Researcher: The target is the PsbP protein from Flavobacteriaceae: MKKTIIGIIIIFLSGLKLFSQNTYTVDKFNISFETTEKLEFSLVETENVASFENDNVAVDIEIIPIEQESKKFRKNLKKGAKEIAKDFGLKKIKDGGKLLKVDNGYYVKGLDFDEGTKYPVIIIAALNYDKGIAYEISIDCYNLNETESNRIINSIKLVK

The starting minibinder has 64 residues: MKPKIKVEQLLSPLSPAEAREFKRFVRRLRTKRFYRYLYDLLKKNPDNSAIFSFGGVRVRLVLE

The two are predicted to dock like this:
């Protein structure tokens, strides 16, 4: 059964600094993330890719069976993420770190170009051993600052 | 090795949003894993081709 849950976390302002967050969940992929951005969802079933995007950002989540990733990829997600970023032709690829809410996840940051304008791209490699899924995720930050993109990265979690 | 996957767009000119989607698809195709997946899929078809959709973009992939 396929379920896509798009949740909006509405926080009534009881102080000066509370903001609404939207939760984006792909039930079929057992993964979710959060952002204040209002994103349009599409599912590319023939490629097992879920996309969430607007004019400011695109989040692409691809799944594959874990056994189709190399043993080296599974042992070293940092190298896995860097290899994806390099294959994408990203420039100035830098280490990011481990995901906060996913035991087996790592991200890197690089740069790409859209009509001559440079923009950040985040590449994430992650594993869900319970479901036998590997994730290859990209976040294209066409017009999204680093604080907000880091919030997306830090919100990524596996769902049952 | 000379075989390669050709990408043919089946729709009229892309909107800016569709162009971004298409660029991200082409970028993903540059990975060895995704390329091999599509190559194997196309090889199974009698005409070595298939039509793929992502968002509002449709493309034909063909083995040369």
């Amino acid at each position: 059964m396929k379920k896509t849950i798009i949740g909006i976390i509405i926080i009534f302002l009881s102080g000066l600094k509370l903001f609404s967050q939207n939760t984006y969940t792909v039930d079929k992929f057992n993964i979710s993330f959060e952002t204040t951005e209002k994103l349009e969802f599409s599912l590319v079933e023939t490629e097992n890719v879920a996309s969430f995007e607007n004019d400011n950002v695109a989040v692409d989540i691809e799944i594959i069976p874990i056994e189709q990733e190399s043993k080296k990829f599974r042992k070293n997600l940092k190298k896995g993420a860097k290899e994806i970023a390099k294959d994408f032709g990203l420039k100035k690829i830098k280490d990011g770190g481990k995901l906060l809410k996913v035991d087996n996840g790592y991200y890197v940051k690089g740069l790409d170009f859209d009509e001559g304008t440079k923009y950040p791209v985040i590449i994430i490699a992650a594993l869900n051993y319970d479901k036998g899924i590997a994730y290859e995720i990209s976040i294209d930050c066409y017009n999204l600052n680093e604080t907000e993109s880091n919030r997306i990265i830090n919100s990524i979690k596996l769902v049952k | 090795m000379k075989p390669k996957i050709k990408v043919e767009q089946l729709l009229s000119p892309l909107s800016p949003a569709e162009a971004r989607e298409f660029k991200r698809f082409v970028r993903r195709l540059r990975t060895k894993r995704f390329y091999r997946y599509l190559y194997d899929l196309l090889k199974k078809n009698p005409d070595n081709s298939a039509i793929f959709s992502f968002g509002g973009v449709r493309v034909r992939l063909v083995l040369e």

What is the site like?

Modeller: It is acidic, with the target's Glu53, Asp60, Glu62, Asp112 and Asp140 near its hydrophobic Ile64 and Phe88. The binder faces it mainly with an arginine-rich first helix. All structures and outcomes here are computed, with no experimental confirmation. Each design is compared with the parent, the best so far.

Researcher: Does R24Q+R30K+R33N+S53T strengthen or weaken the complex?

Modeller: It is predicted to weaken it greatly, leaving no reliable pose. Binder Arg24 had formed salt bridges with target Glu53 and Asp60. Losing them may matter, but four simultaneous swaps obscure the cause.

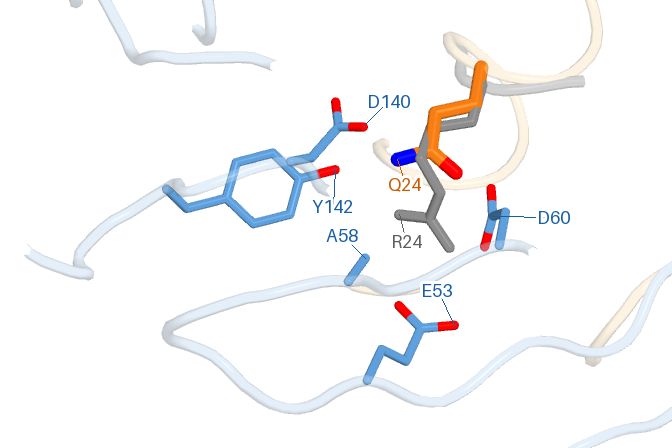
R24Q on the parent's pose, with the old side chain gray, the new orange, and target residues including Glu53 and Asp60 blue. The close-ups each come from a single predicted structure, whose polar contacts are dashed; the text goes by what most predictions agree on, which may be fewer bonds.

Researcher: Should T31R go into affinity maturation?

Modeller: Not on this parent; predicted binding falls sharply. Thr31, in a binder loop, rested against target Asp87 and Phe88. The arginine version has no dependable placement, so contacts cannot explain why.

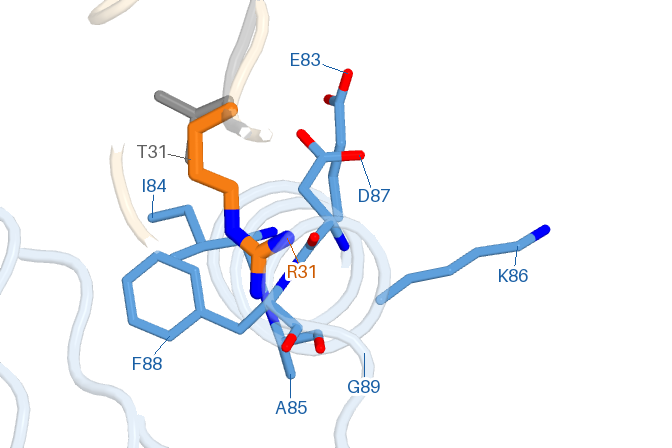
T31R on the parent's pose, near target Asp87 and Phe88.

Researcher: How would binding shift with E21F+F25L+R27Q+K32E?

Modeller: It is expected to weaken severely, with no settled pose. One possible cause is removing binder Arg27, whose charge paired with target Asp112 and Asp140.

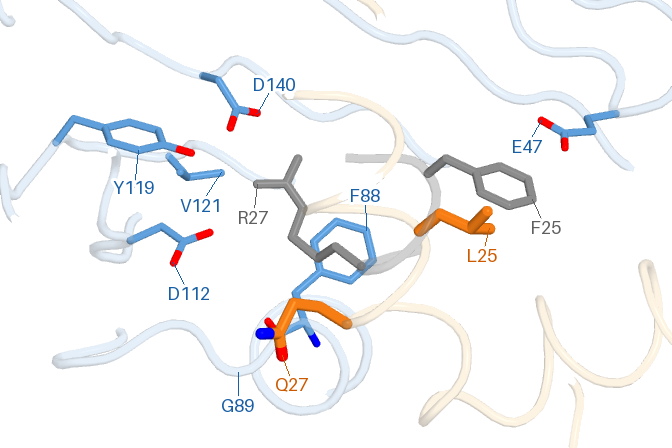
R27Q+F25L on the parent's pose, with target Phe88, Asp112 and Asp140.

Researcher: Does R33N+Y37Q strengthen or weaken the complex?

Modeller: It strengthens it in the prediction, making this the parent. In the binder's second helix, Asn33 trades arginine's salt bridges to target Glu62 and Glu136 for hydrogen bonds to Glu69 and Glu136, still touching Ile64. Binder Gln37 only grazes the target. Neither swap can be credited alone.

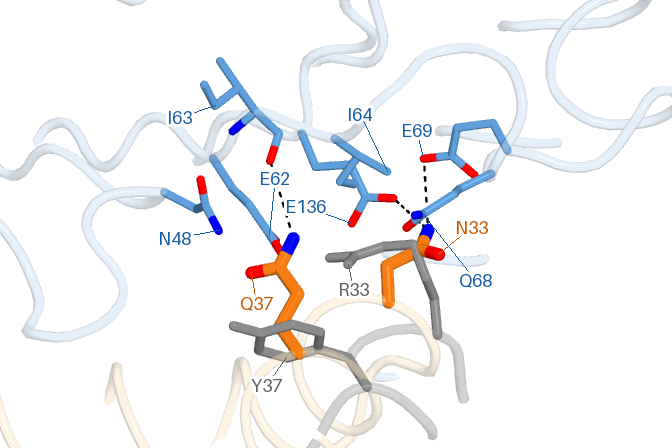
R33N+Y37Q with target Asn48, Ile64, Glu69 and Glu136.

Researcher: Should R20F+F34Y+Q37R+F54L go forward?

Modeller: No; modelled binding is far poorer, and the pose uncertain. Binder Arg20 loses the charge that paired with target Asp114, while the rings that lay against target Val49 and Val44 also change.

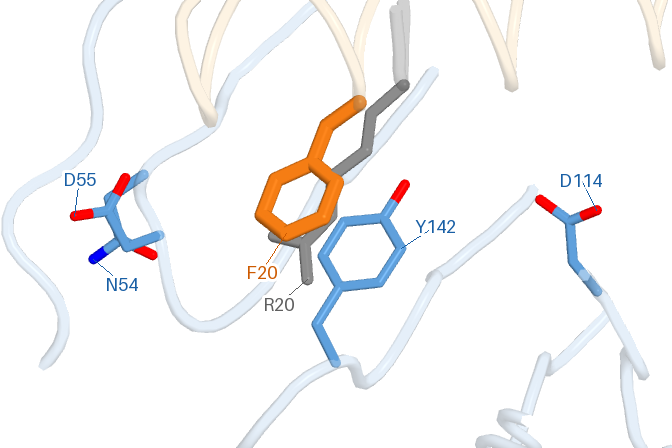
R20F with target Asp55, Asp114 and Tyr142.

Researcher: How would binding shift with R20Q alone?

Modeller: It is predicted to drop steeply, with no convincing pose. Binder Arg20 engaged the target's Asp114, Tyr142 and Asp55 backbone. Glutamine can hydrogen-bond, but probably lacks the necessary charge or reach.

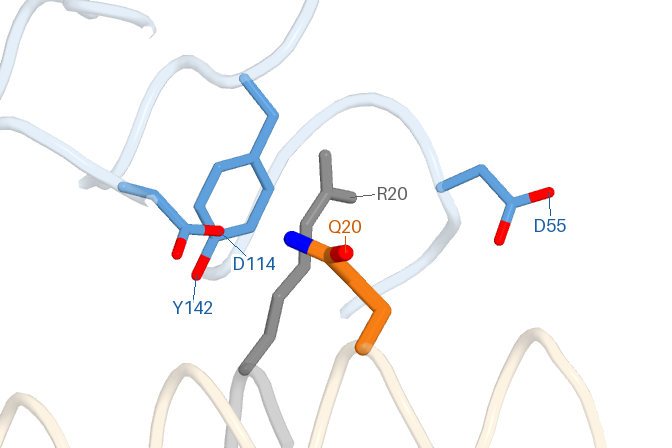
R20Q beside target Asp55, Asp114 and Tyr142.

Researcher: Does K23E+R28K tighten or loosen the complex?

Modeller: The computed complex is much weaker, its arrangement unresolved. Binder Lys23 bonded to the target's Phe113 backbone, where glutamate could repel neighbouring acids. Lysine keeps binder Arg28's charge but may not reproduce its bonds to target Glu62, Glu136 and Ser138.

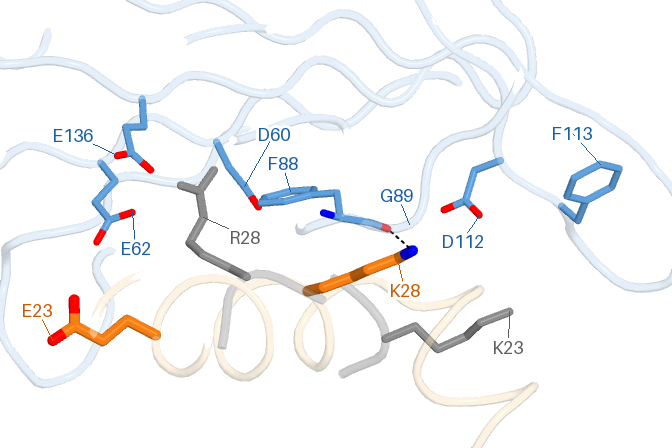
K23E+R28K with target Glu62, Phe113 and Glu136.

Researcher: Is R20I one to include?

Modeller: No; predicted affinity falls heavily, without a trustworthy pose. Isoleucine cannot form a salt bridge with target Asp114 either, again suggesting that this position needs a long, positive side chain.

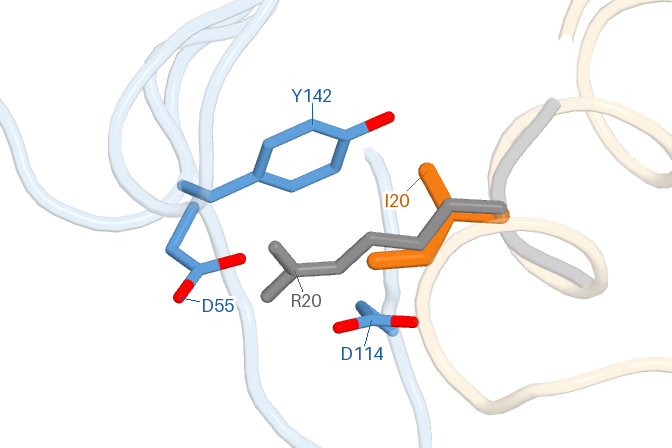
R20I on the parent's pose, near target Asp114 and Tyr142.

Researcher: What would E21R do to binding?

Modeller: It is predicted to strengthen it, and this design becomes the parent. Binder Glu21 sat against the like charge of target Glu53. Arginine keeps the packing and turns that likely repulsion into a salt bridge.

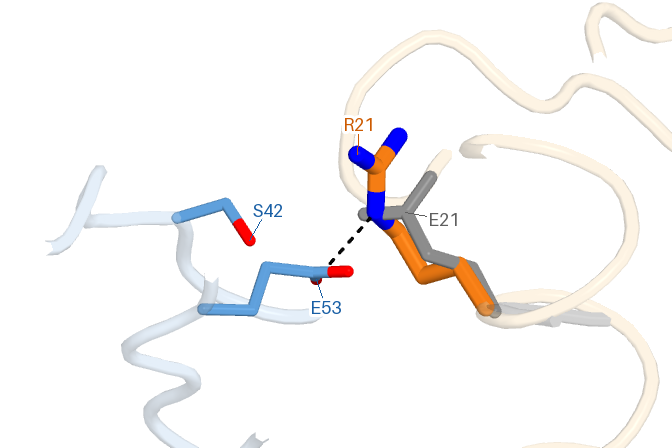
E21R with target Ser42 and Glu53.

Researcher: Does K23R+T31R+L41I+F52I strengthen or weaken the complex?

Modeller: It strengthens the modelled complex, and all four swaps carry forward. Binder Arg23 pairs with target Asp112 and hydrogen-bonds to Tyr119 and the Phe113 backbone, where this parent's lysine merely brushed Asp114. Binder Arg31 keeps threonine's contact with target Phe88 and adds salt bridges to Glu83, Asp87 and Glu136. Both isoleucines make only glancing contact. T31R fared badly earlier, so its effect appears to depend on the surrounding sequence.

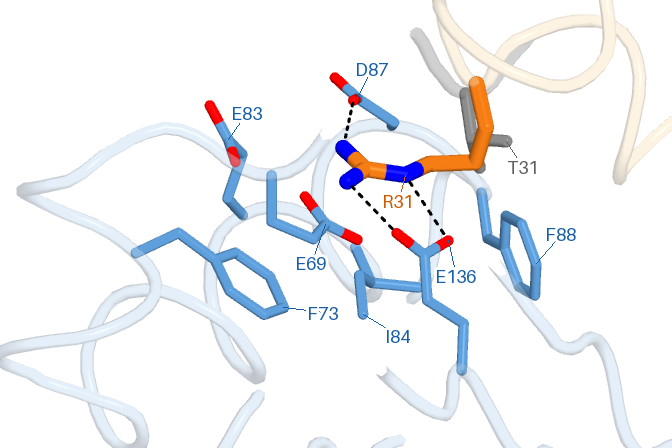
T31R with target Glu83, Asp87, Phe88 and Glu136.

Researcher: Should R27M+I52L enter affinity maturation?

Modeller: No; expected binding suffers badly, and no clear pose emerges. Methionine might cover target Phe88, but cannot replace binder Arg27's salt bridges to target Asp112 and Asp140. Binder Ile52 hardly touched the target, making it the less likely cause.

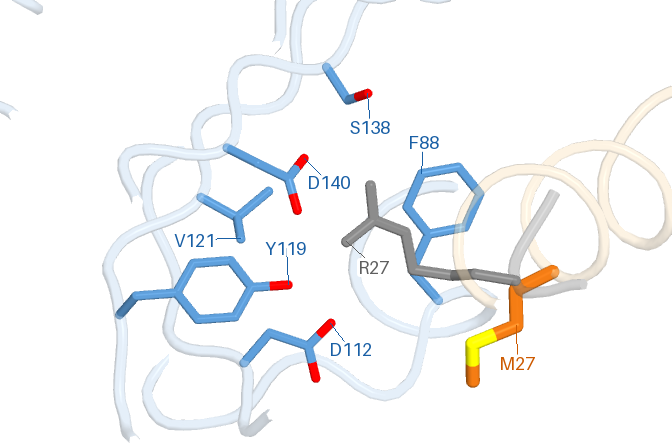
R27M on the parent's pose, near target Phe88, Asp112 and Asp140.

Researcher: How would binding shift with L38K+F54W?

Modeller: It is predicted to weaken greatly. The pose moves: binder Trp54 only skims target Glu45, where phenylalanine packed against Val44. Binder Lys38 finds no lasting partner, and binder Arg28 switches from target Glu62 to Asp60.

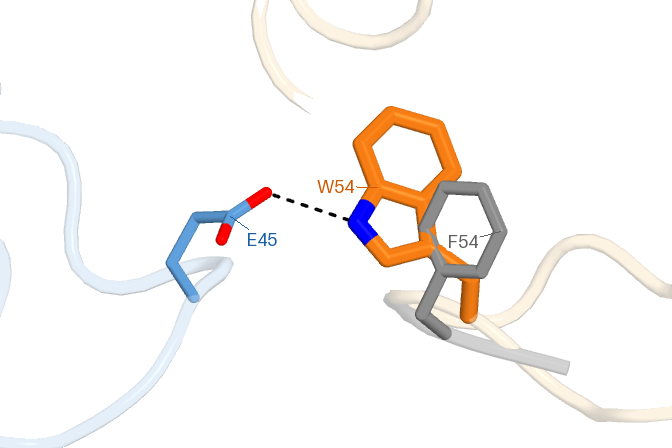
F54W near target Glu45, with the parent overlaid on this design's pose.

Researcher: Does R31L strengthen or weaken the complex?

Modeller: Neither, by prediction, so the parent stays. Leucine gives up the salt bridges but still lies against target Ile84, Asp87 and Phe88. Packing may matter more than charge here, though new bonds from binder Arg20 and Arg28 could compensate.

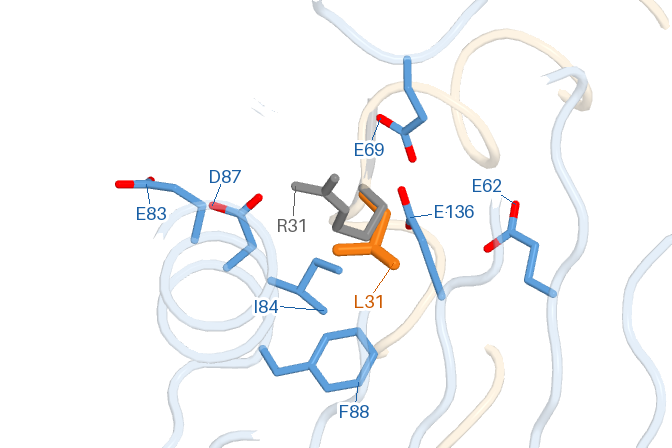
R31L with target Ile84, Asp87 and Phe88.

Researcher: Should L38K go forward by itself?

Modeller: No; computed binding is far weaker. Binder Leu38 scarcely reached target Thr46, yet with lysine, binder Asn33 and Phe34 lose their packing against target Ile64, Val49 and Glu62. Leucine may hold the second helix in position.

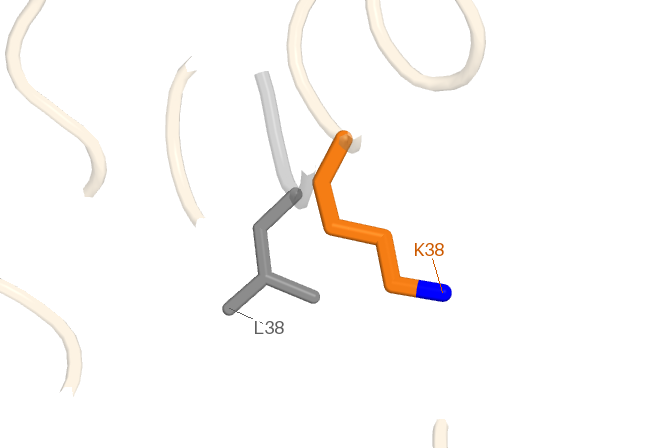
L38K, with the parent overlaid on this design's pose.

Researcher: How would binding respond to R24E?

Modeller: It is expected to fall sharply, with no credible pose. Binder Arg24 bridged target Glu53 and Asp60 and hydrogen-bonded to Tyr142. Those acids would probably repel glutamate.

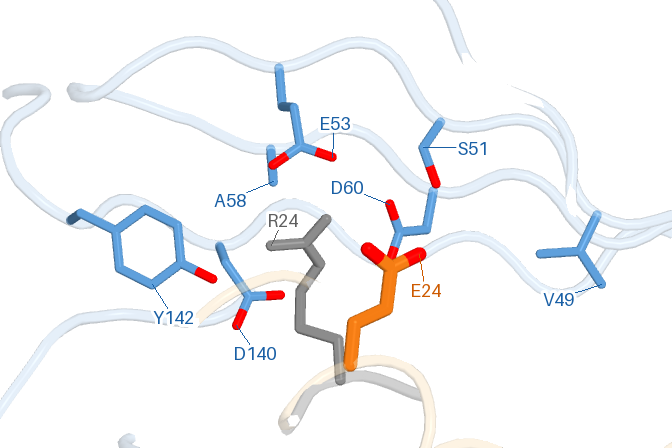
R24E on the parent's pose, near target Glu53, Asp60 and Tyr142.

Researcher: Does A17S+R24H+R28L+A50K tighten or loosen the complex?

Modeller: It loosens it greatly in the prediction, leaving the placement uncertain. Binder Arg24 and Arg28 paired with target Glu53, Asp60 and Glu62. Mostly neutral histidine and nonpolar leucine are plausibly poor substitutes, though neither is isolated here.

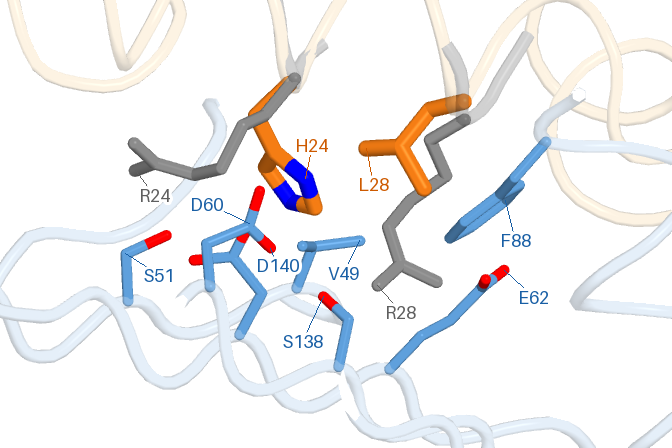
R24H+R28L on the parent's pose, with target Asp60 and Glu62.

Researcher: Should Q37R go into affinity maturation?

Modeller: It is optional; predicted binding is about the same, and the parent stays. Both side chains hydrogen-bond to target Asn48. Arginine also bonds to the target's Thr46 backbone, but gains no salt bridge.

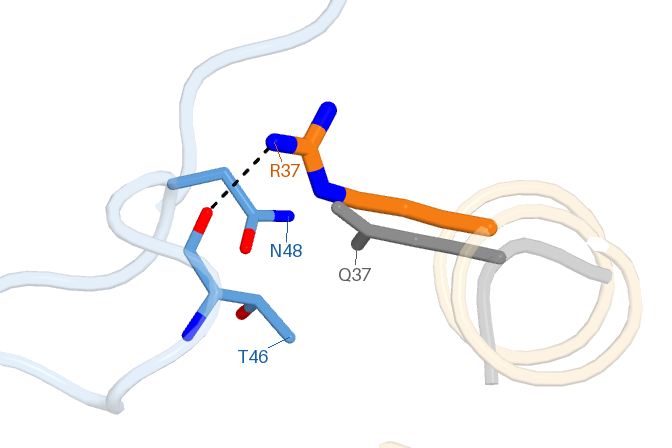
Q37R with target Thr46 and Asn48.

Researcher: How would binding shift with R20K+R23F+R24H+F34L?

Modeller: It is predicted to weaken severely, with no well-defined pose. The replaced arginines paired with target Asp55, Asp112, Glu53 and Asp60, and binder Phe34 covered target Val49. Their contributions cannot be separated.

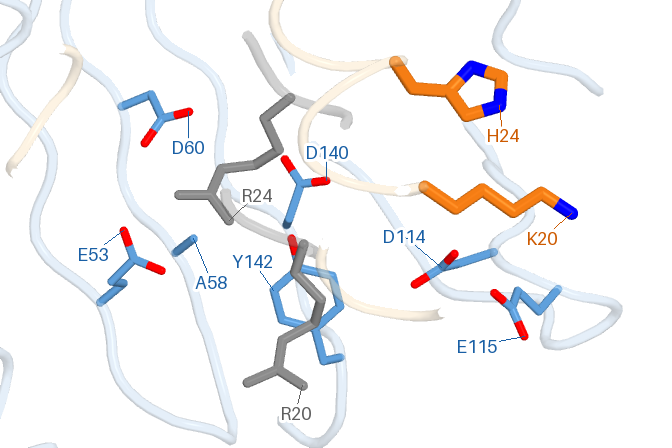
R20K+R24H on the parent's pose, with target Glu53, Asp60 and Tyr142.

Researcher: Does A17S+R23F+R24H+E64V strengthen or weaken the complex?

Modeller: The modelled complex is far weaker. The binder sits differently, its Phe23 against target Asp60, Glu62 and Phe88, and its His24 against that same phenylalanine. This packing apparently cannot replace the arginines' salt bridges.

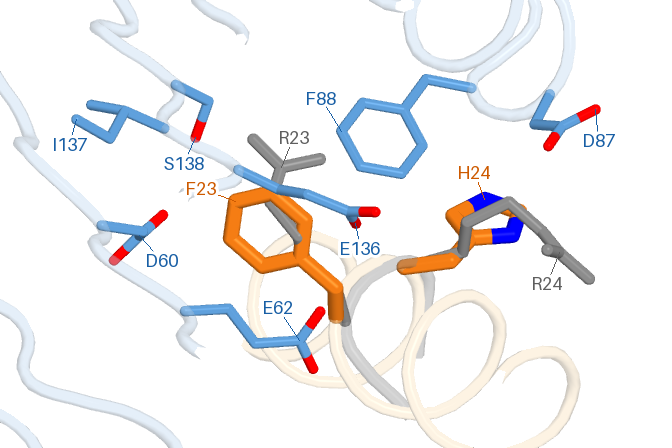
R23F+R24H near target Asp60, Glu62 and Phe88, with the parent overlaid on this design's pose.

Researcher: Which design is best overall?

Modeller: The one carrying E21R+K23R+T31R+R33N+Y37Q+L41I+F52I, with a confidently modelled interface and far better predicted binding than the start: MKPKIKVEQLLSPLSPAEARRFRRFVRRLRRKNFYRQLYDILKKNPDNSAIISFGGVRVRLVLE

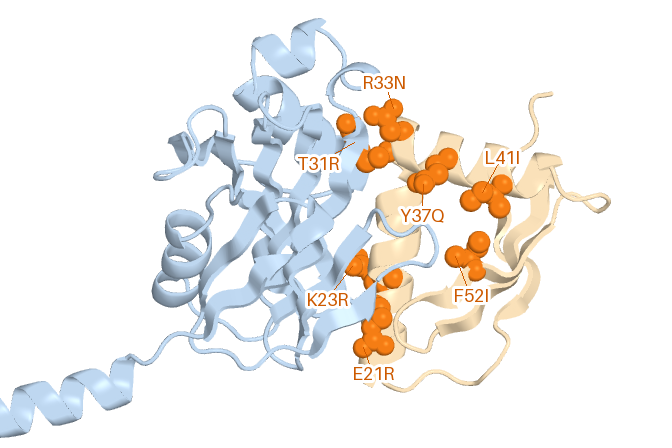
The final complex, with the target pale blue, the binder pale orange and side chains changed from the start as orange spheres.

Researcher: What does this target want from a binder?

Modeller: The predictions favor long, positive side chains facing its acids, with arginine at binder positions 20, 21, 23, 24, 27 and 28. Single swaps support 20, 21 and 24; the rest rely on contacts and combined swaps. In the final setting, position 31 accepts arginine or leucine against target Ile84 and Phe88. On the second helix, they favor Asn33 together with Gln37, where arginine also serves, and keeping Leu38. Binder Phe34 and Phe54 cover target valines, though neither was changed alone.

They argue against acidic side chains at 21 or 24, neutral ones at 20, lysine at 38, and removing several of the first helix's arginines at once.